Student: What is the target?

Tutor: A pyridoxamine 5'-phosphate oxidase family protein from Haloglomus, possibly just one domain of it.

Student: Here is its sequence: MPDRIGYRMVQDDVLALVREQGHGVLSLASGNRAYGVPISYGYDADGERFVLEFVSTADSKKRAFVADSTEVTLTIQDVQGPDTWRSAIATGTLHPLTEDDVSDRLAALFFSQATDIAKEARWTEFEGFQRDWYELRVTELSGRQATKEPVSR

And the starting design, a 90-residue minibinder: MEEVELEEAKEELREYFPDGSLDGFDIFAKLYRKIIRLRNMEEEEKREKFKEVMEELREYSKEHNGDPRLIGFLRFALKKAARRNGLKFS

Folding the sequences together gives this model.
């Protein structure tokens, strides 16, 4: 019996999963309190980082947890059934990006990959929502899958 | 300068959104040209004009069943252009 559920993915398959999903759960911490946030992302392979857009209100709980977190994880899953699933976990540190740090190329990368989980918020630029950019600088990225060999379709 | 920004946007659209890049560029260029005129306006007028531009993009999206990923990029690019032309968002 293996020590862990599923089989380790080769790195190219992990990167493919990451590029395909465009969303996951960012796990944040403040002291011993945990907070998981659904988030959209783009993965910049050349920079070995995730690019994140935080859409929030000014007093959002997630903004406070981002400020307190030292190390974070981003969990990415594709679950179709008990024998058809893939997951990846990225570990690293969050760093804010300024408007000048987000080039048109980086923005196009993000928007071409990210799942739109905040549809109504994208049109409310003037109505109390804030959009902040972060990068997750990856120190570890690994994945697991239900079967040893993925089934091609 | 403005021509360079439009050409850069065209290249990114072609690379990352190949299926919709021509239609996306046409609406972007139209709205971008309205955005560069913001620098000649007072702050409240800039805000009203920007709202008009965003509403026009929203109507384009509805009428063309637009790819939400492409629309997200166009909105980002127009907002960035508006900031460069003096509009403050916070």
């Amino acid at each position: 019996m293996p020590d862990r559920i599923g089989y380790r993915m080769v790195q190219d398959d992990v990167l493919a999963l990451v590029r395909e999903q465009g969303h996951g759960v960012l796990s944040l911490a403040s002291g011993n309190r945990a907070y998981g946030v659904p988030i959209s992302y783009g993965y910049d392979a050349d920079g070995e980082r995730f690019v994140l857009e935080f859409v929030s209100t000014a007093d959002s709980k997630k903004r406070a947890f981002v400020a307190d977190s030292t190390e974070v994880t981003l969990t990415i899953q594709d679950v179709q059934g008990p024998d058809t699933w893939r997951s990846a976990i990225a570990t690293g540190t969050l760093h804010p990006l300024t408007e000048d740090d987000v080039s048109d190329r980086l923005a196009a990368l993000f928007f071409s990959q990210a799942t739109d989980i905040a549809k109504e918020a994208r049109w409310t630029e003037f109505e109390g929502f804030q959009r902040d950019w972060y990068e997750l600088r990856v120190t570890e990225l690994s994945g697991r899958q239900a079967t040893k060999e993925p089934v091609s379709r | 300068m403005e021509e360079v920004e439009l050409e850069e946007a065209k290249e990114e659209l072609r690379e990352y959104f190949p299926d919709g890049s021509l239609d996306g560029f046409d609406i972007f260029a139209k709205l971008y040209r309205k955005i560069i005129r913001l620098r000649n306006m007072e702050e409240e007028e800039k805000r009203e004009k920007f709202k008009e531009v965003m509403e026009e993009l929203r109507e384009y999206s509805k009428e063309h069943n637009g790819d939400p990923r492409l629309i997200g990029f166009l909105r980002f690019a127009l907002k960035k252009a508006a900031r460069r032309n003096g509009l403050k968002f916070s």

Where do they meet?

Tutor: On a largely helical stretch of the target, from Glu99 to Phe126, plus Trp133 on a strand. Residues numbered above 90 are the target's, and the rest we discuss are the binder's. All structures and binding effects here come from computation, not measurement. Each mutant is compared with the template, the best design so far.

Student: The first mutant changes phenylalanine 73 to leucine and phenylalanine 89 to proline. What do those rings touch?

Tutor: Phe73, in helix 4, lies against Ala107, Ala108 and Phe111, and Phe89, in a loop, against Glu125 and Phe126. The mutant ranks far lower. Leu73 keeps those partners, but Pro89 has no lasting contact, and Arg69 loses hold of Gln113 and Ala114. Either mutation could be responsible.

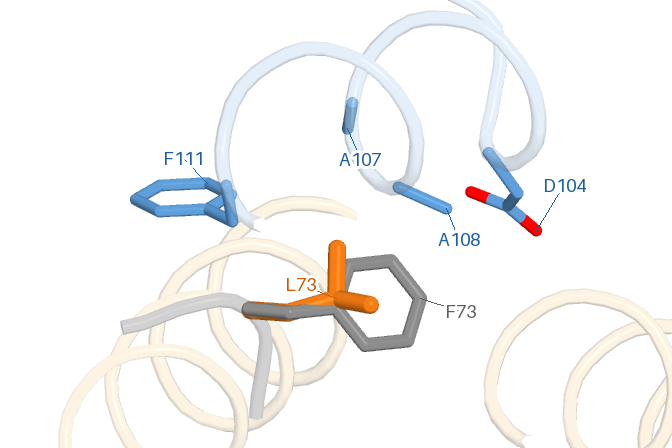
Phenylalanine 73 to leucine beside Ala107, Ala108 and Phe111, with the old side chain gray, the new one orange and target residues blue. These views use one predicted model apiece and draw its polar contacts as dashes; the discussion ignores those that don't recur across predictions.

Student: What about isoleucine 71 to valine?

Tutor: Ile71, in helix 4, rests on Trp123. Computed binding is essentially unchanged. Valine still reaches the tryptophan, so the extra carbon seems dispensable.

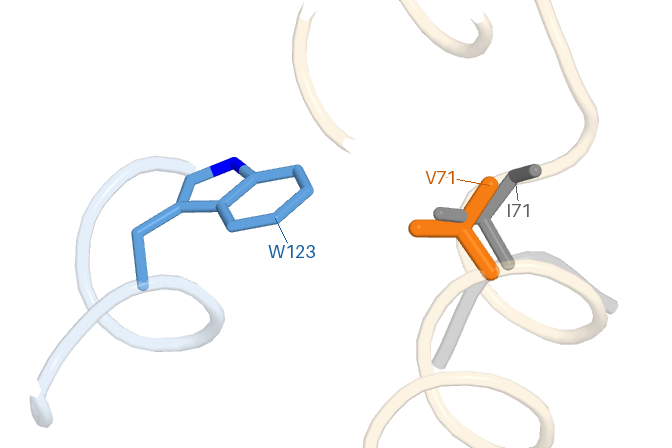
Isoleucine 71 to valine next to Trp123.

Student: And arginine 69 to phenylalanine?

Tutor: Arg69, also in helix 4, lies along Phe111, Ser112 and Gln113 and hydrogen-bonds to the backbone of Ser112, Gln113 and Ala114. Predicted affinity decreases. The ring contacts Ala108, Phe111 and Ser112 but cannot donate hydrogen bonds, which probably explains the loss. The binder's Tyr16 also slips off Leu109 and Ser112.

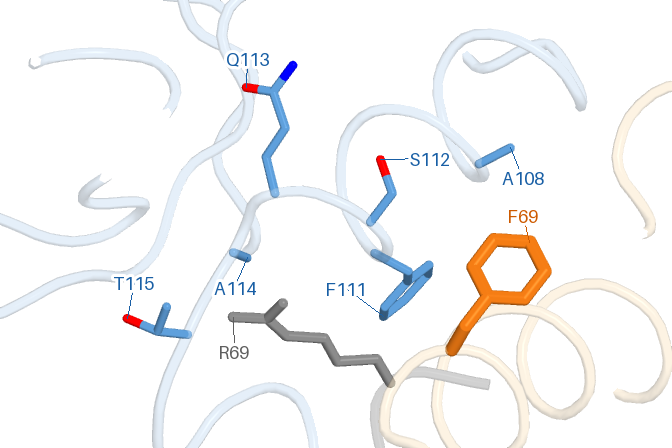
Arginine 69 to phenylalanine near Phe111, Ser112, Gln113 and Ala114.

Student: Suppose we combine proline 68 to glutamate with phenylalanine 73 to leucine.

Tutor: Pro68, in helix 4, only grazes Asp116 and Arg122, while Phe73 covers Ala107, Ala108 and Phe111. This mutant is predicted to bind much worse. It has no reliable placement on the target, so its contacts are unknown. Leu73 is shared with the first mutant, which makes it a suspect, though Glu68 may contribute.

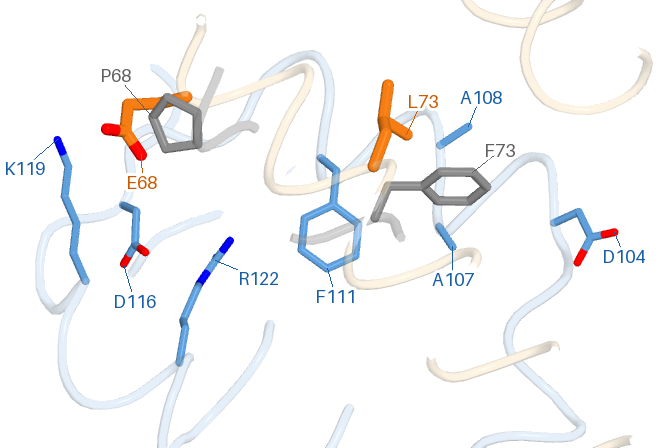
Phenylalanine 73 to leucine and proline 68 to glutamate, with Ala107, Phe111, Asp116 and Arg122.

Student: How does leucine 57 to histidine fare?

Tutor: Leu57 extends from helix 3 onto Trp123. The mutant ranks about level with the template. Histidine makes no consistent target contact, so this particular touch on Trp123 appears not to be essential.

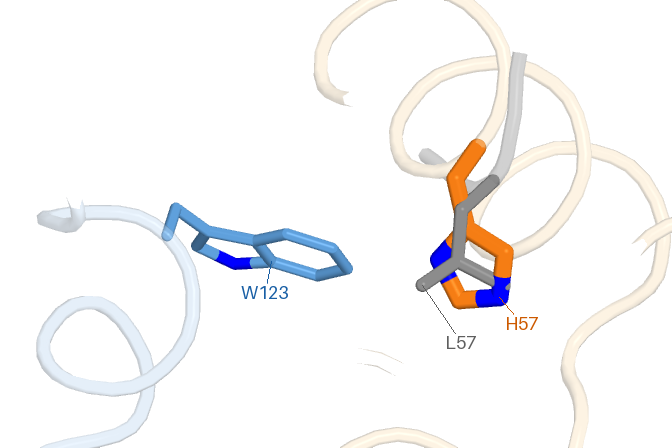
Leucine 57 to histidine near Trp123.

Student: What happens with tyrosine 16 to phenylalanine?

Tutor: Tyr16, in helix 1, sits against Arg105, Ala108, Leu109 and Ser112. Computed binding goes up, and this becomes the template. Phenylalanine keeps the same neighbors, and the binder's Glu12 gains a salt bridge with Arg105. Burying a hydroxyl costs energy unless it finds a hydrogen-bond partner, so a plain ring may suit this partly nonpolar patch better.

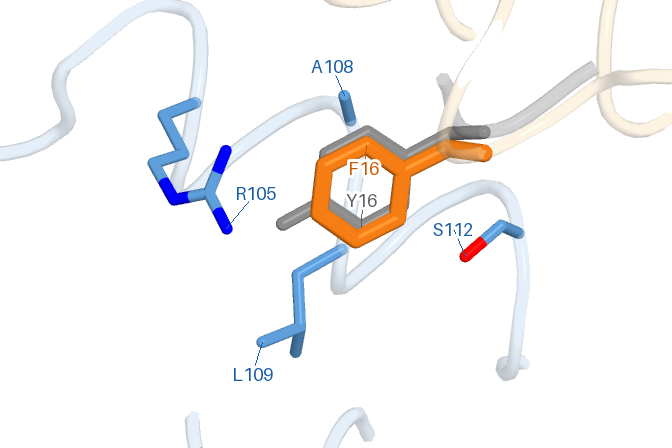
Tyrosine 16 to phenylalanine among Arg105, Ala108, Leu109 and Ser112.

Student: And leucine 57 to glycine?

Tutor: Leu57 still leans on Trp123 in the template. Predicted affinity decreases sharply. Glycine hardly reaches the tryptophan, and although the binder's Met54 now contacts it, Phe16 loses Ser112 and Phe17 loses Phe111. Since histidine is tolerated without a firm target contact, I suspect glycine leaves a cavity in the binder or loosens helix 3.

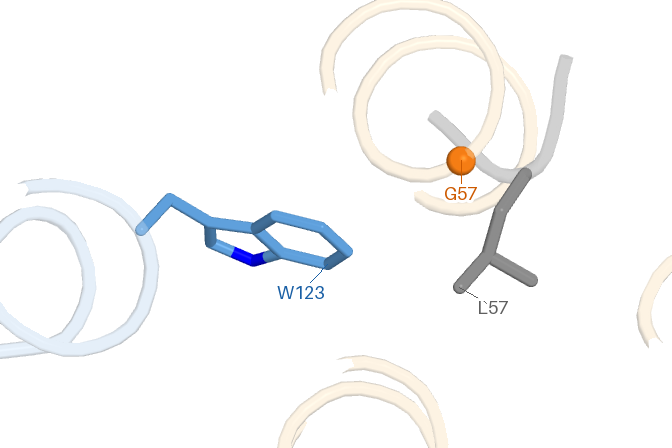
Leucine 57 to glycine near Trp123.

Student: What of glycine 72 to phenylalanine together with phenylalanine 73 to alanine?

Tutor: Gly72, in helix 4, just brushes Phe111, beside Phe73 on its nonpolar patch. The mutant is far inferior by the score, and no dependable binding arrangement emerges. A ring at 72 may crowd the target, alanine at 73 may leave a gap, or both.

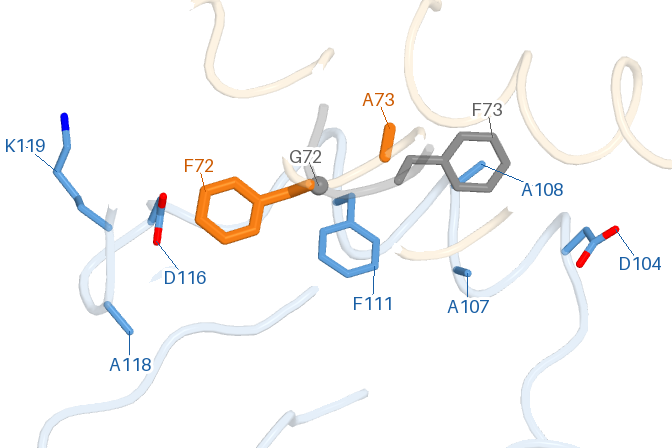
Glycine 72 to phenylalanine and phenylalanine 73 to alanine, laid onto the earlier design's pose near Ala107, Ala108 and Phe111.

Student: How about leucine 57 to valine with lysine 80 to arginine?

Tutor: Leu57 meets Trp123, while Lys80, in helix 4, hydrogen-bonds to the Val102 backbone and forms a salt bridge with Asp104. The mutant ranks lower. Arg80 preserves those interactions and also reaches Glu99, but Val57, Arg58 and Ile71 all lose steady contact with Trp123. That points toward valine, which is shorter and less suited to helices, without isolating it.

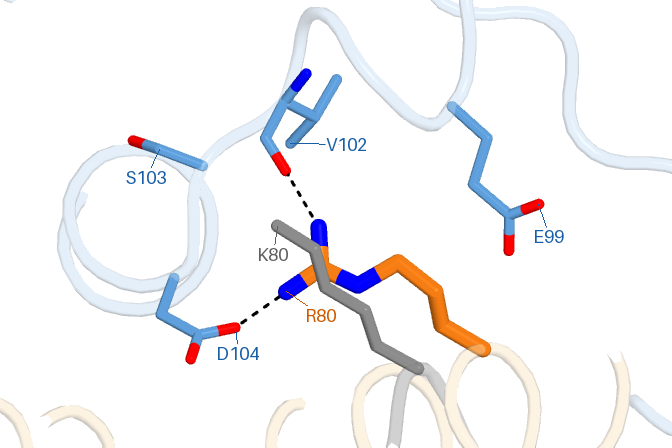
Lysine 80 to arginine beside Glu99, Val102 and Asp104.

Student: And glutamate 12 to lysine plus phenylalanine 73 to isoleucine?

Tutor: Glu12, in helix 1, pairs with Arg105, and Phe73 covers Ala107, Ala108 and Phe111. Computed binding goes down steeply, and the mutant's position on the target is uncertain. Lysine could repel Arg105, and branched isoleucine could be a poor substitute for a flat ring, but the effects cannot be separated.

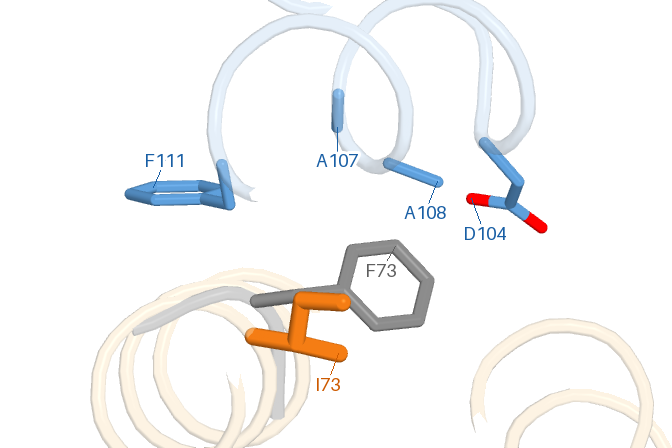
Phenylalanine 73 to isoleucine near Ala107, Ala108 and Phe111.

Student: What does phenylalanine 17 to tyrosine do?

Tutor: Phe17, in the loop after helix 1, nestles against Ala108, Phe111 and Ser112. The mutant is predicted to bind worse. Tyrosine retains only Ser112, and the bridge between Glu12 and Arg105 disappears. The hydroxyl probably fits poorly against these nonpolar side chains, echoing position 16.

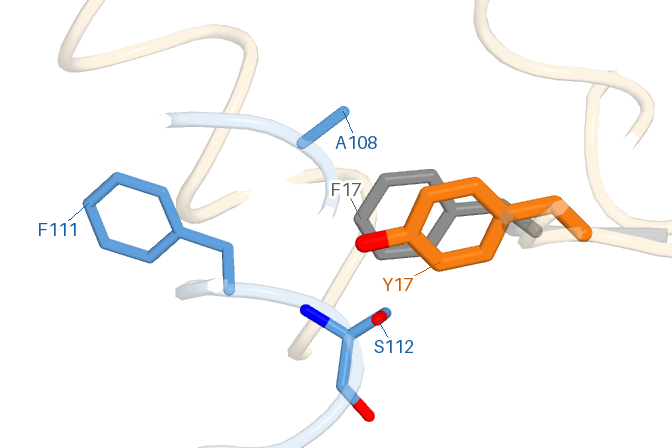
Phenylalanine 17 to tyrosine beside Ala108, Phe111 and Ser112.

Student: And isoleucine 71 to tryptophan?

Tutor: Ile71's partner is Trp123. Predicted affinity holds roughly steady. The larger ring touches the same residue, and the binder's Arg75 settles against Glu125. With valine also tolerated, this position seems fairly indifferent to size.

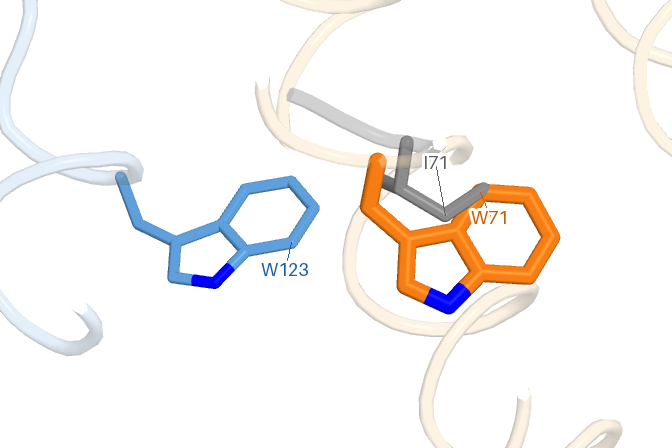
Isoleucine 71 to tryptophan next to Trp123.

Student: What about leucine 57 to alanine?

Tutor: That shortens another side chain resting on Trp123. The mutant ranks much lower. Alanine has no stable target contact, and Phe16 again loses Ser112. Alanine favors helices, so glycine's flexibility is unlikely to be the whole story at 57. Bulk, which leucine and histidine both supply, may support the binder's shape.

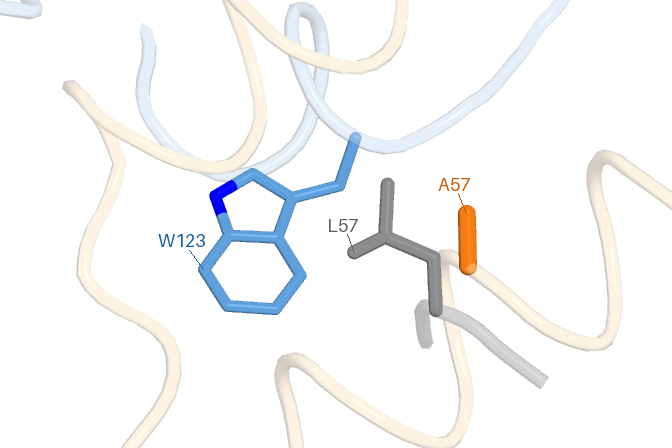
Leucine 57 to alanine near Trp123.

Student: Suppose isoleucine 71 to leucine accompanies phenylalanine 73 to isoleucine.

Tutor: Ile71 contacts Trp123, and Phe73 contacts Ala107, Ala108 and Phe111. Predicted affinity decreases greatly, with no trustworthy model of the complex. Because 71 accepts both smaller and larger residues, losing the ring at 73 is the likelier cause, though that mutation never appears alone.

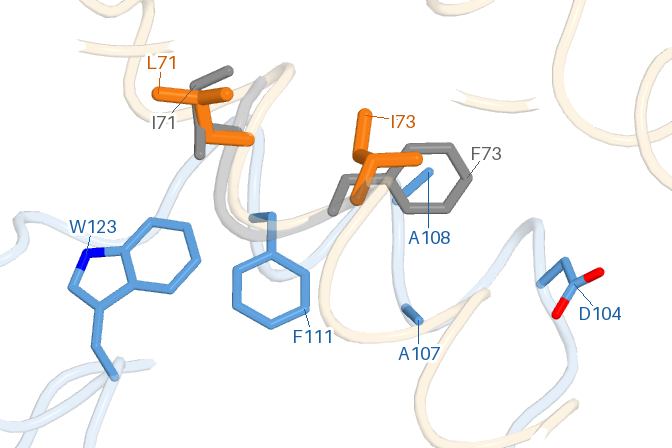
Phenylalanine 73 to isoleucine and isoleucine 71 to leucine, with Ala107, Ala108, Phe111 and Trp123.

Student: How about histidine 64 to asparagine with proline 68 to aspartate?

Tutor: His64, in helix 3, has no regular target contact, and Pro68 only skims Asp116. This mutant is superior by the score and becomes the template. Asn64 stays clear of the target, while Asp68 forms a salt bridge with Lys119 and a hydrogen bond to Arg122 through backbone. Those links plausibly explain the gain, though Asn64 may help too. Glutamate could offer the same charge, but its mutant also lacks Phe73, so the comparison is unclear.

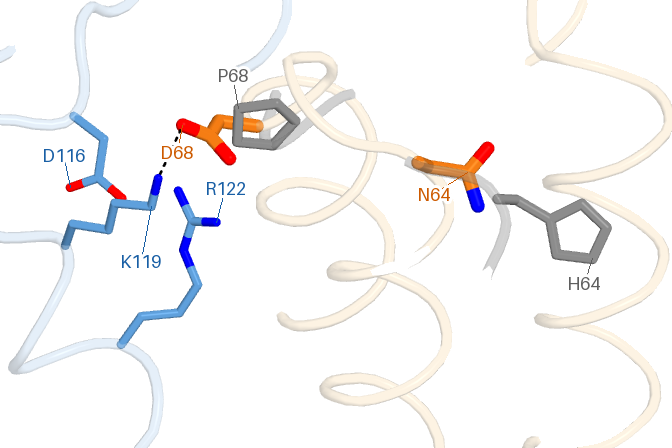
Proline 68 to aspartate and histidine 64 to asparagine, with Asp116, Lys119 and Arg122.

Student: And glutamate 12 to alanine with arginine 75 to isoleucine?

Tutor: Glu12 touches Asp104 and bridges to Arg105. Arg75, in helix 4, bridges to Glu125 and lies against Arg122 and Arg131, close to the latter's positive charge. The mutant is predicted to bind better, so both mutations are kept. Ala12 touches Asp104, and Ile75 rests on Arg122 and Trp123. Elsewhere, the Ala9 backbone hydrogen-bonds to Asp104, Phe73 reaches Asp104, and Arg58 bridges to Glu120. Less like-charge crowding and added nonpolar contact may outweigh the lost bridges, but neither mutation can take sole credit.

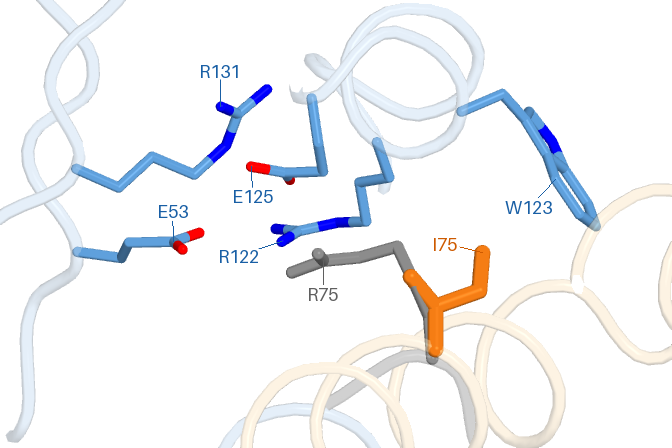
Arginine 75 to isoleucine among Arg122, Trp123, Glu125 and Arg131.

Student: Which design is best overall?

Tutor: This last one, which ranks far higher than the start and has a confidently predicted interface. It carries Ala12, Phe16, Asn64, Asp68 and Ile75: MEEVELEEAKEALREFFPDGSLDGFDIFAKLYRKIIRLRNMEEEEKREKFKEVMEELREYSKENNGDDRLIGFLIFALKKAARRNGLKFS

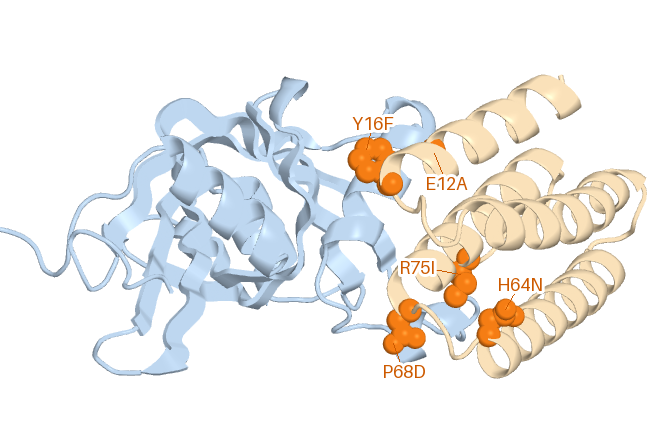
The final complex, with the target pale blue, the binder pale orange and side chains that differ from the start as orange spheres.

Student: So what does this target want from a binder?

Tutor: The predictions favor an aromatic core over the target's Ala107, Ala108, Leu109 and Phe111, supplied by Phe16, Phe17 and probably Phe73. Around it, they favor Arg69 bonding to the backbone from Ser112 to Ala114, and a bulky residue at 57. Aspartate at 68 facing Lys119 and isoleucine at 75 on Trp123 look helpful, though each arrives with another mutation. Position 71 accepts nonpolar side chains of varied size. Phe76, Lys80 and Phe89 also line the modelled interface, but their individual worth is untested.

The predictions argue against hydroxyl-bearing rings at 16 and 17, small residues at 57, and trading Arg69's hydrogen bonds for a ring. Replacing Phe73 also looks risky, since every mutant that does so ranks far lower.